The target was a sulfurtransferase from Gammaproteobacteria, possibly a single domain of the full protein.

Target sequence: MTQPEMTRNYTTIELDEDGFLLDPEKWNQELAATLAAHDGLILGEEHRELLLSLRDFYFTHGYAPQERHVCFFHQQDKYCLERLFHDQYREAWRLAGLPNPGEEYKSYM

Starting nanobody, numbered sequentially like the target: QVQLQESGGGLVQPGGSLRLSCAASGSTFSSLDMGWYRQPPGKQREWVATIRSDGSINYADSVKGRFAISRDNAKNTVYLQMNDLKPEDTAVYYCNAAGKRLLSWGQGTQVTVSS

The predicted pose of the binder on its target:
């Protein structure tokens, strides 16, 4: 979706108190790059492919993949998300525009 | 809620300069991370530069060395100094603000670099 649109309502994106996107349907690569740039991270091709993979997995299965599974699928080392996203899988999840994991994040880890 | 108003766009010859301004209101400006994005004709919006609340700065490779982002917290304003402009810099330029609970873009200001 190209921004801006004809209405100003498409120029504002709401986040929760932890910086997670409230409406996953509004995610795109531009938004991901925007969030990353504000964190001091410049997204490369490897980052973008992993973020899309996290989104595809989540919308297919309804839960977060194990880091090693998504990393190995992309022929990366088993800690690729921590390596590429400032040592935090949670940050990759946030940049992928996926729901705030909260208690589920602790269970996954 | 943050409201953003860009200004300073216009028509300029290749090699020329422009300074864009973006006035922010509706939030504590000094806590916002600010950025500039642009949308070239027929293309998707792309990131240009970011200046965070702590003063740290990043640029896209395509503008590094030619553009300079800065902020004036007393005036609630972020600036983009654009030097050595090229036809490829032609785009609508948008200001962006990232607060704790909101990402906002302004309405944009047109920059046209043409002979």
């Amino acid at each position: 979706m190209t921004q801006p649109e004809m209405t100003r309502n498409y120029t504002t994106i709401e986040l929760d108190e932890d910086g997670f996107l409230l409406d996953p349907e509004k995610w795109n690569q531009e938004l991901a790059a925007t969030l990353a740039a504000h964190d001091g991270l410049i997204l490369g091709e490897e980052h973008r492919e992993l973020l899309l993979s996290l989104r595809d997995f989540y919308f297919t299965h309804g839960y977060a993949p194990q880091e090693r599974h998504v990393c190995f699928f992309h022929q990366q080392d088993k800690y690729c998300l921590e390596r590429l996203f400032h040592d935090q899988y949670r940050e990759a999840w946030r940049l992928a525009g996926l729901p705030n994991p909260g208690e589920e994040y602790k269970s996954y880890m | 809620q943050v409201q953003l108003q860009e200004s300073g766009g216009g028509l300029v010859q290749p090699g020329g300069s422009l300074r864009l301004s973006c006035a922010a209101s509706g939030s504590t400006f000094s806590s916002l991370d600010m950025g500039w994005y642009r949308q070239p004709p027929g293309k998707q919006r792309e990131w240009v530069a970011t200046i965070r609340s702590d003063g740290s700065i990043n640029y896209a490779d395509s503008v590094k060395g030619r553009f300079a982002i800065s902020r004036d917290n007393a005036k609630n304003t972020v600036y983009l100094q654009m030097n050595d402009l090229k036809p490829e810099d032609t785009a609508v330029y948008y200001c962006n603000a990232a607060g704790k609970r909101l990402l906002s873009w302004g309405q944009g200001t047109q920059v046209t670099v043409s002979s």

Every structure and outcome here came from computational prediction, and none was measured in a laboratory.

The first variant, N58D in the binder's CDR2, left predicted binding about the same. The asparagine had only grazed the target's G40, and the aspartate did likewise, while binder W105 lost a contact with target I13. A position so loosely engaged apparently had little to gain or lose from a negative charge. The starting design remained the best design so far.

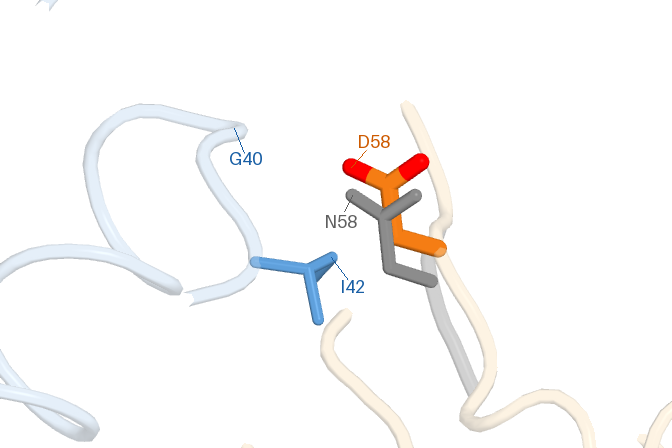
The N58D swap beside target G40 and I42, with the old side chain in gray, the new one in orange and target residues in blue. The close-ups each come from a single predicted structure, whose polar contacts are dashed; some don't hold up in repeat predictions, and the text doesn't count them.

R101S + S104Y, both in CDR3, was predicted to bind more weakly and was dropped. R101 had formed a backbone-to-backbone hydrogen bond with target L15 and rested against target E17, while S104 had brushed the target's T11 and T12. The variant could not be placed reliably on the target, so its contacts were unknown. Losing the long arginine beside an acidic residue could have hurt, as could adding a bulky ring at 104, but the two effects could not be separated.

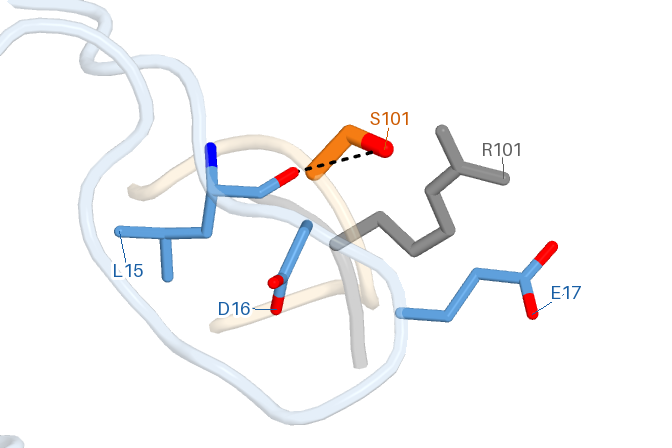
The R101S swap with target L15, D16 and E17.

The calculation strongly disfavored L102P, and it was discarded. This CDR3 leucine had lain against target T12 and E14, and with proline no dependable binding arrangement emerged. Its binder neighbors R101 and L103 had made backbone hydrogen bonds to target L15 and I13, much as one strand pairs with another. Proline restricts the backbone and lacks an amide hydrogen, so it probably disrupted that extended stretch.

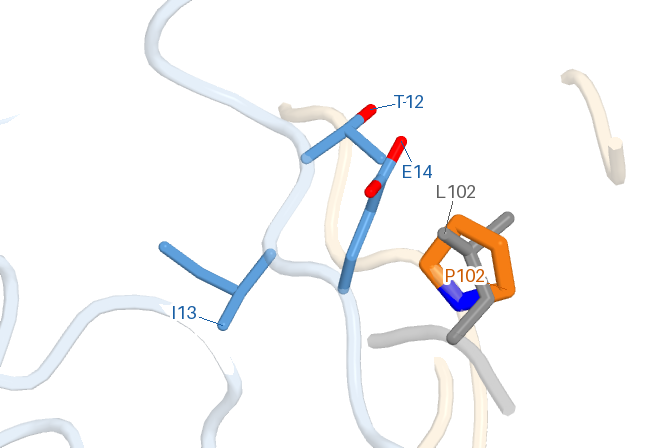
The L102P variant overlaid on the earlier design's pose, with target T12, I13 and E14.

In CDR1, D33T gave a poorer predicted binder and was not kept. The aspartate had sat against H38, on a helix of the target, whereas the threonine variant had no trustworthy placement. Threonine is shorter in reach and branches close to the backbone, which may have suited the space beside the histidine less well.

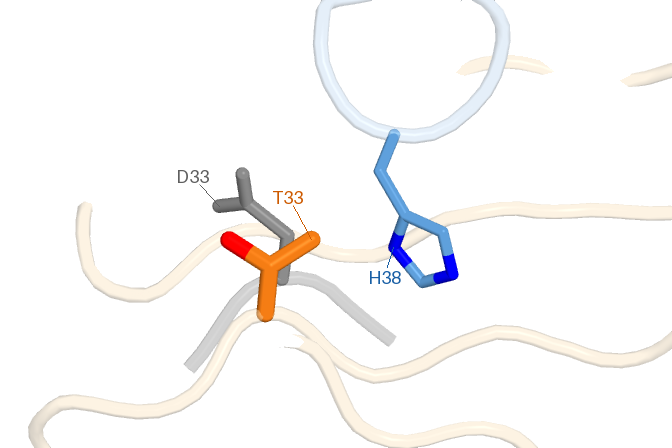
The D33T swap next to target H38.

S104T was predicted to strengthen binding and became the best design so far. Both serine and threonine made only glancing contact with target T11 and T12, so the contacts did not explain the gain. Threonine keeps the hydroxyl group and is more inclined to adopt an extended backbone, so it may have steadied CDR3 alongside the target's strand.

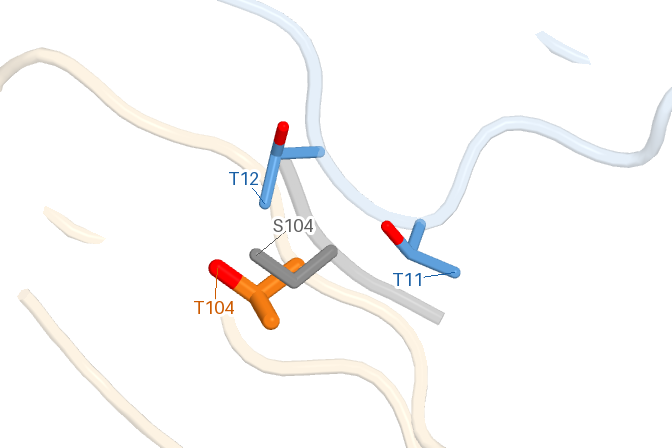
The S104T swap with target T11 and T12.

Adding A98L in CDR3 was favored by the calculation, and this swap too was carried forward. Alanine had already touched target H38, and leucine kept the same partner, although binder L103 lost its contact with target L15. A histidine ring offers a flat surface as well as hydrogen-bonding atoms, and the larger nonpolar side chain plausibly covered that surface better.

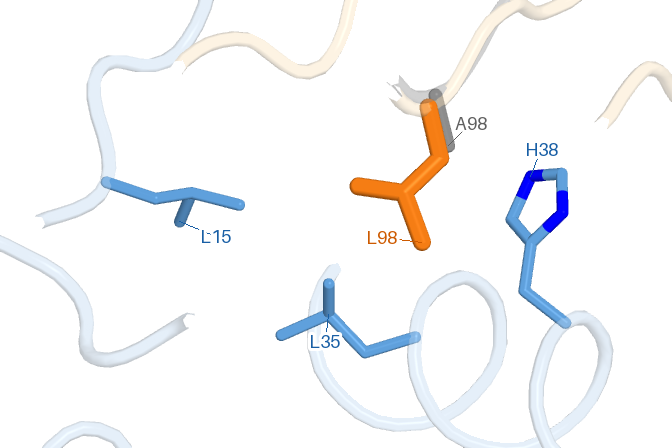
The A98L swap among target L15, L35 and H38.

The next variant, D33N + M34L + R101Y, was predicted to bind more tightly and became the best design so far. In CDR1, N33 stayed against target H38, and L34 skimmed it as methionine had. In CDR3, R101 had by then been forming a salt bridge with target E17. Tyrosine gave that up, kept the backbone hydrogen bond to target L15, and lay against both D16 and E17 of the same loop. Elsewhere, binder T50 gained contact with target H38, and binder R52 lost its hydrogen bond to the backbone of target A37.

No single swap could be credited. The result did show that the salt bridge was dispensable in this combination, perhaps because exposed charge pairs compete with water and a broad ring can compensate.

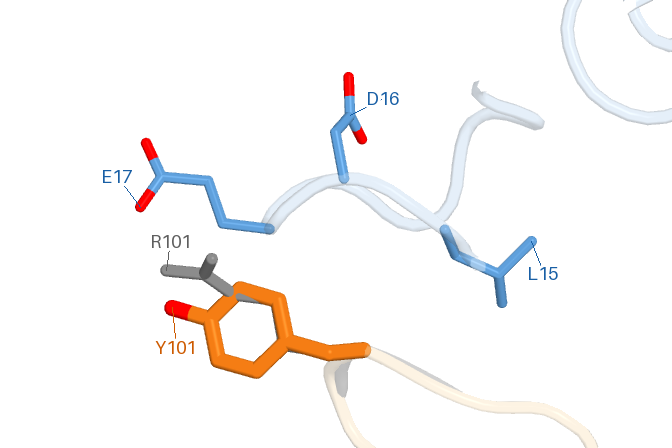
The R101Y swap along target L15, D16 and E17.

L103G was a far poorer predicted binder and was set aside. This CDR3 leucine had hydrogen-bonded through its backbone to target I13, while its side chain reached L31, T34 and L35 on the target's helix. With glycine, the calculation found no convincing way to seat the binder. Glycine both removes the side chain and loosens the backbone, and either effect could have undone an anchor between the target's strand and helix.

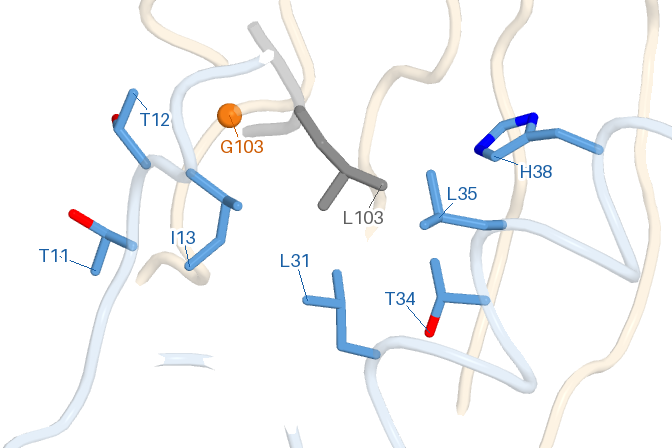
The L103G variant overlaid on the earlier design's pose, with target residues including I13, L31, T34 and L35.

With S56I + L102M, predicted binding strengthened, and both swaps joined the best design so far. Position 56 in CDR2 had no consistent target contact before or after. At 102, leucine's firm contact with target T12 and E14 gave way to light methionine contacts from T12 through L15. Binder T104 now settled against target T12 and hydrogen-bonded to it and to the backbone of target T11, while binder W105 lost side-chain packing with T11. The flexible methionine may have let T104 sit closer, though a contribution from S56I could not be excluded.

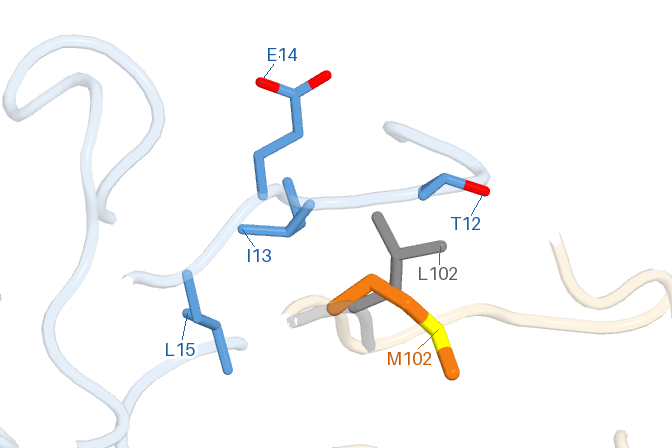
The L102M swap beside target T12, I13, E14 and L15.

L103A was predicted to weaken binding greatly and was not retained. Alanine preserved the backbone hydrogen bond to target I13 but lost the leucine's contacts with target T34 and L35. This was more informative than the glycine variant, because the backbone link survived and the penalty was still large. The nonpolar bulk of the side chain therefore seemed to matter in its own right.

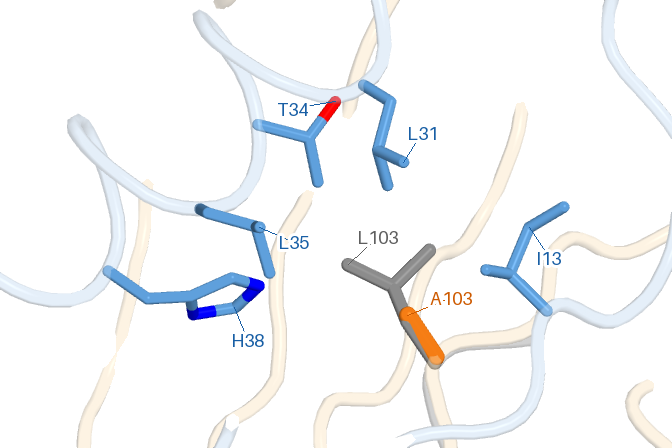
The L103A swap with target I13, L31, T34, L35 and H38.

The calculation was essentially indifferent to K100R in CDR3, so lysine stayed. It had rested against target E17, whereas arginine only brushed target D16 and E17, and binder T50 picked up a contact with target A37. Both side chains are long and positively charged, and they appeared interchangeable beside this acidic loop.

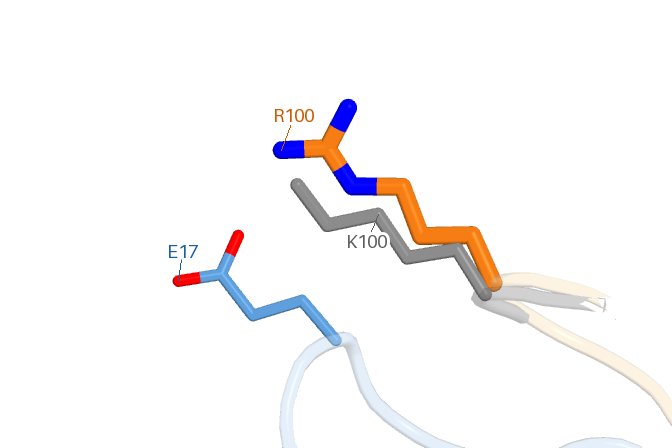
The K100R swap near target E17.

Y101F + L103F was strongly disfavored by the calculation, leaving the best design so far unchanged. F101 kept the tyrosine's backbone hydrogen bond to target L15 and its contacts with target D16 and E17. F103 kept the backbone bond to target I13 and touched the target's I13 and L31 as well as T34 and L35, while binder L98 also reached target L35.

The added contacts did not account for the outcome. A rigid ring may have fitted poorly where leucine had sat, or the tyrosine hydroxyl may have been useful near the acidic loop. Neither swap was tried alone.

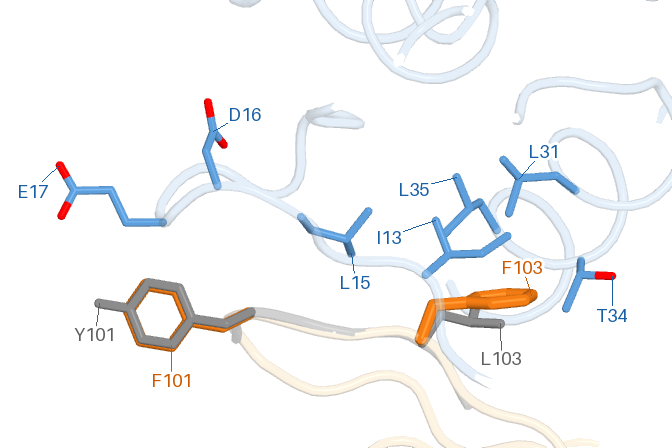
The Y101F and L103F swaps with target residues including I13, D16, E17, T34 and L35.

L98K was predicted to bind more weakly, so leucine was retained. Lysine kept the contact with target H38 and extended to target L15 and L35. Those new neighbors were nonpolar, however, and a charged amino group loses favorable interactions with water in such surroundings. That cost probably outweighed the extra contact.

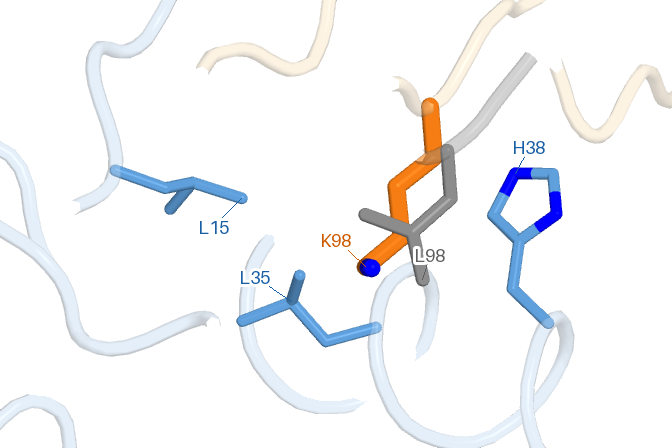
The L98K swap among target L15, L35 and H38.

The pair L34A + L98D made a much poorer predicted binder and was rejected. Binder position 34 still only grazed target H38, while D98 stayed against the histidine and added a hydrogen bond to it. Binder R52 came to lie against H38 but lost a hydrogen bond to its backbone. As with lysine, a charge at 98 may have been costly beside the target's leucines. However, position 34 usually points into a nanobody's core, so shrinking it could also have unsettled CDR1.

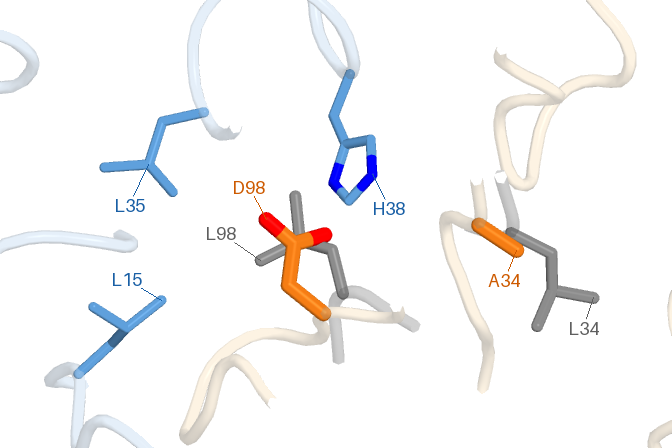
The L34A and L98D swaps with target L15, L35 and H38.

N96D + M102V, both in CDR3, was predicted to weaken binding and was left behind. D96 hydrogen-bonded to target H38 just as asparagine had. V102 pressed against target T12 in place of methionine's light, broad contact. Binder W105 gained contact with target I13, but binder T104 lost its packing with target T12 and its hydrogen bonds to T11 and T12. This fitted the idea that position 102 influenced how T104 sat, although the new charge at 96 might equally have been responsible for the decline.

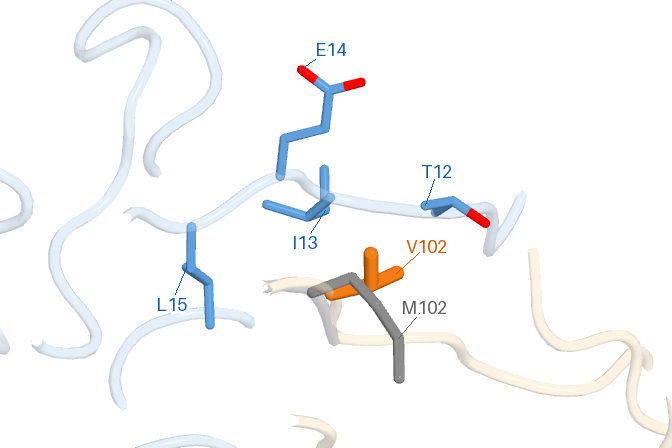
The M102V swap beside target T12, I13, E14 and L15.

T50L + L98P + L103T was predicted to bind far more weakly and was not adopted. T50 in CDR2 and L98 had both contacted target H38, and L103 had bridged target I13 and the helix at T34 and L35. The variant yielded no reliable complex. A smaller, more polar residue at 103 was a likely liability given the alanine and glycine results, but proline at 98 or extra bulk at 50 could have contributed.

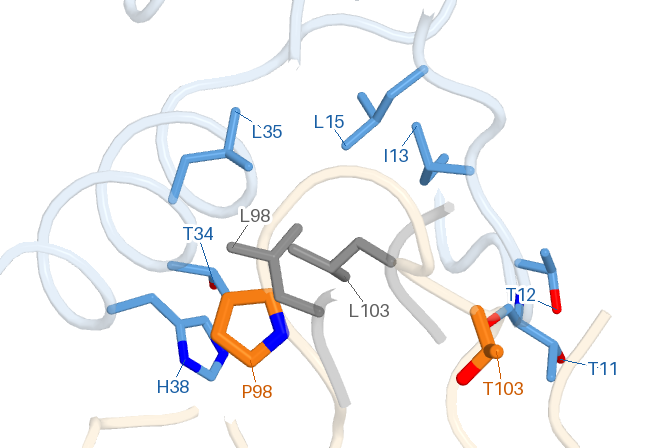
The variant containing L98P and L103T overlaid on the earlier design's pose, with target residues including I13, T34, L35 and H38.

The best design overall carried D33N + M34L + S56I + A98L + R101Y + L102M + S104T. It was a far better predicted binder than the starting nanobody, and its interface was modelled with confidence.

Final sequence: QVQLQESGGGLVQPGGSLRLSCAASGSTFSSLNLGWYRQPPGKQREWVATIRSDGIINYADSVKGRFAISRDNAKNTVYLQMNDLKPEDTAVYYCNALGKYMLTWGQGTQVTVSS

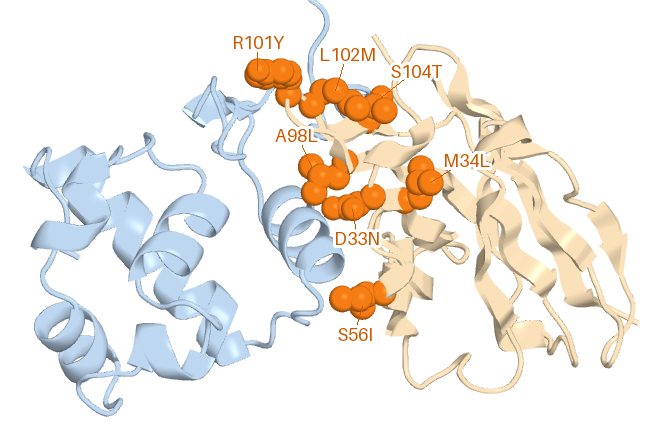
The final complex, with the target in pale blue, the binder in pale orange and the side chains that differ from the start as orange spheres.

Taken together, the predictions favored a CDR3 running alongside the target's strand, with backbone hydrogen bonds from binder 101, 103 and 105 to target L15, I13 and T11. Leucine at binder 103 appeared to anchor this stretch against target T34 and L35, and every variant that replaced it was strongly disfavored. Threonine was preferred to serine at 104. Tyrosine at 101 and methionine at 102 belonged to favored combinations, while lysine and arginine served equally at 100 beside the target's acidic loop.

The other focus was target H38, surrounded by binder N33, T50, R52, N96 and L98. Here the predictions favored nonpolar leucine at 98, within a set of otherwise polar neighbors. The binder's framework residues Y37, R45 and W47 supported the interface at target T34, E30, and A37 and I42 respectively, though they were never varied. The calculations argued against proline at binder 102, small side chains at 103, threonine at 33 and a charge at 98, and they did not reward extra contacts where the side chain's chemistry seemed ill suited to its surroundings.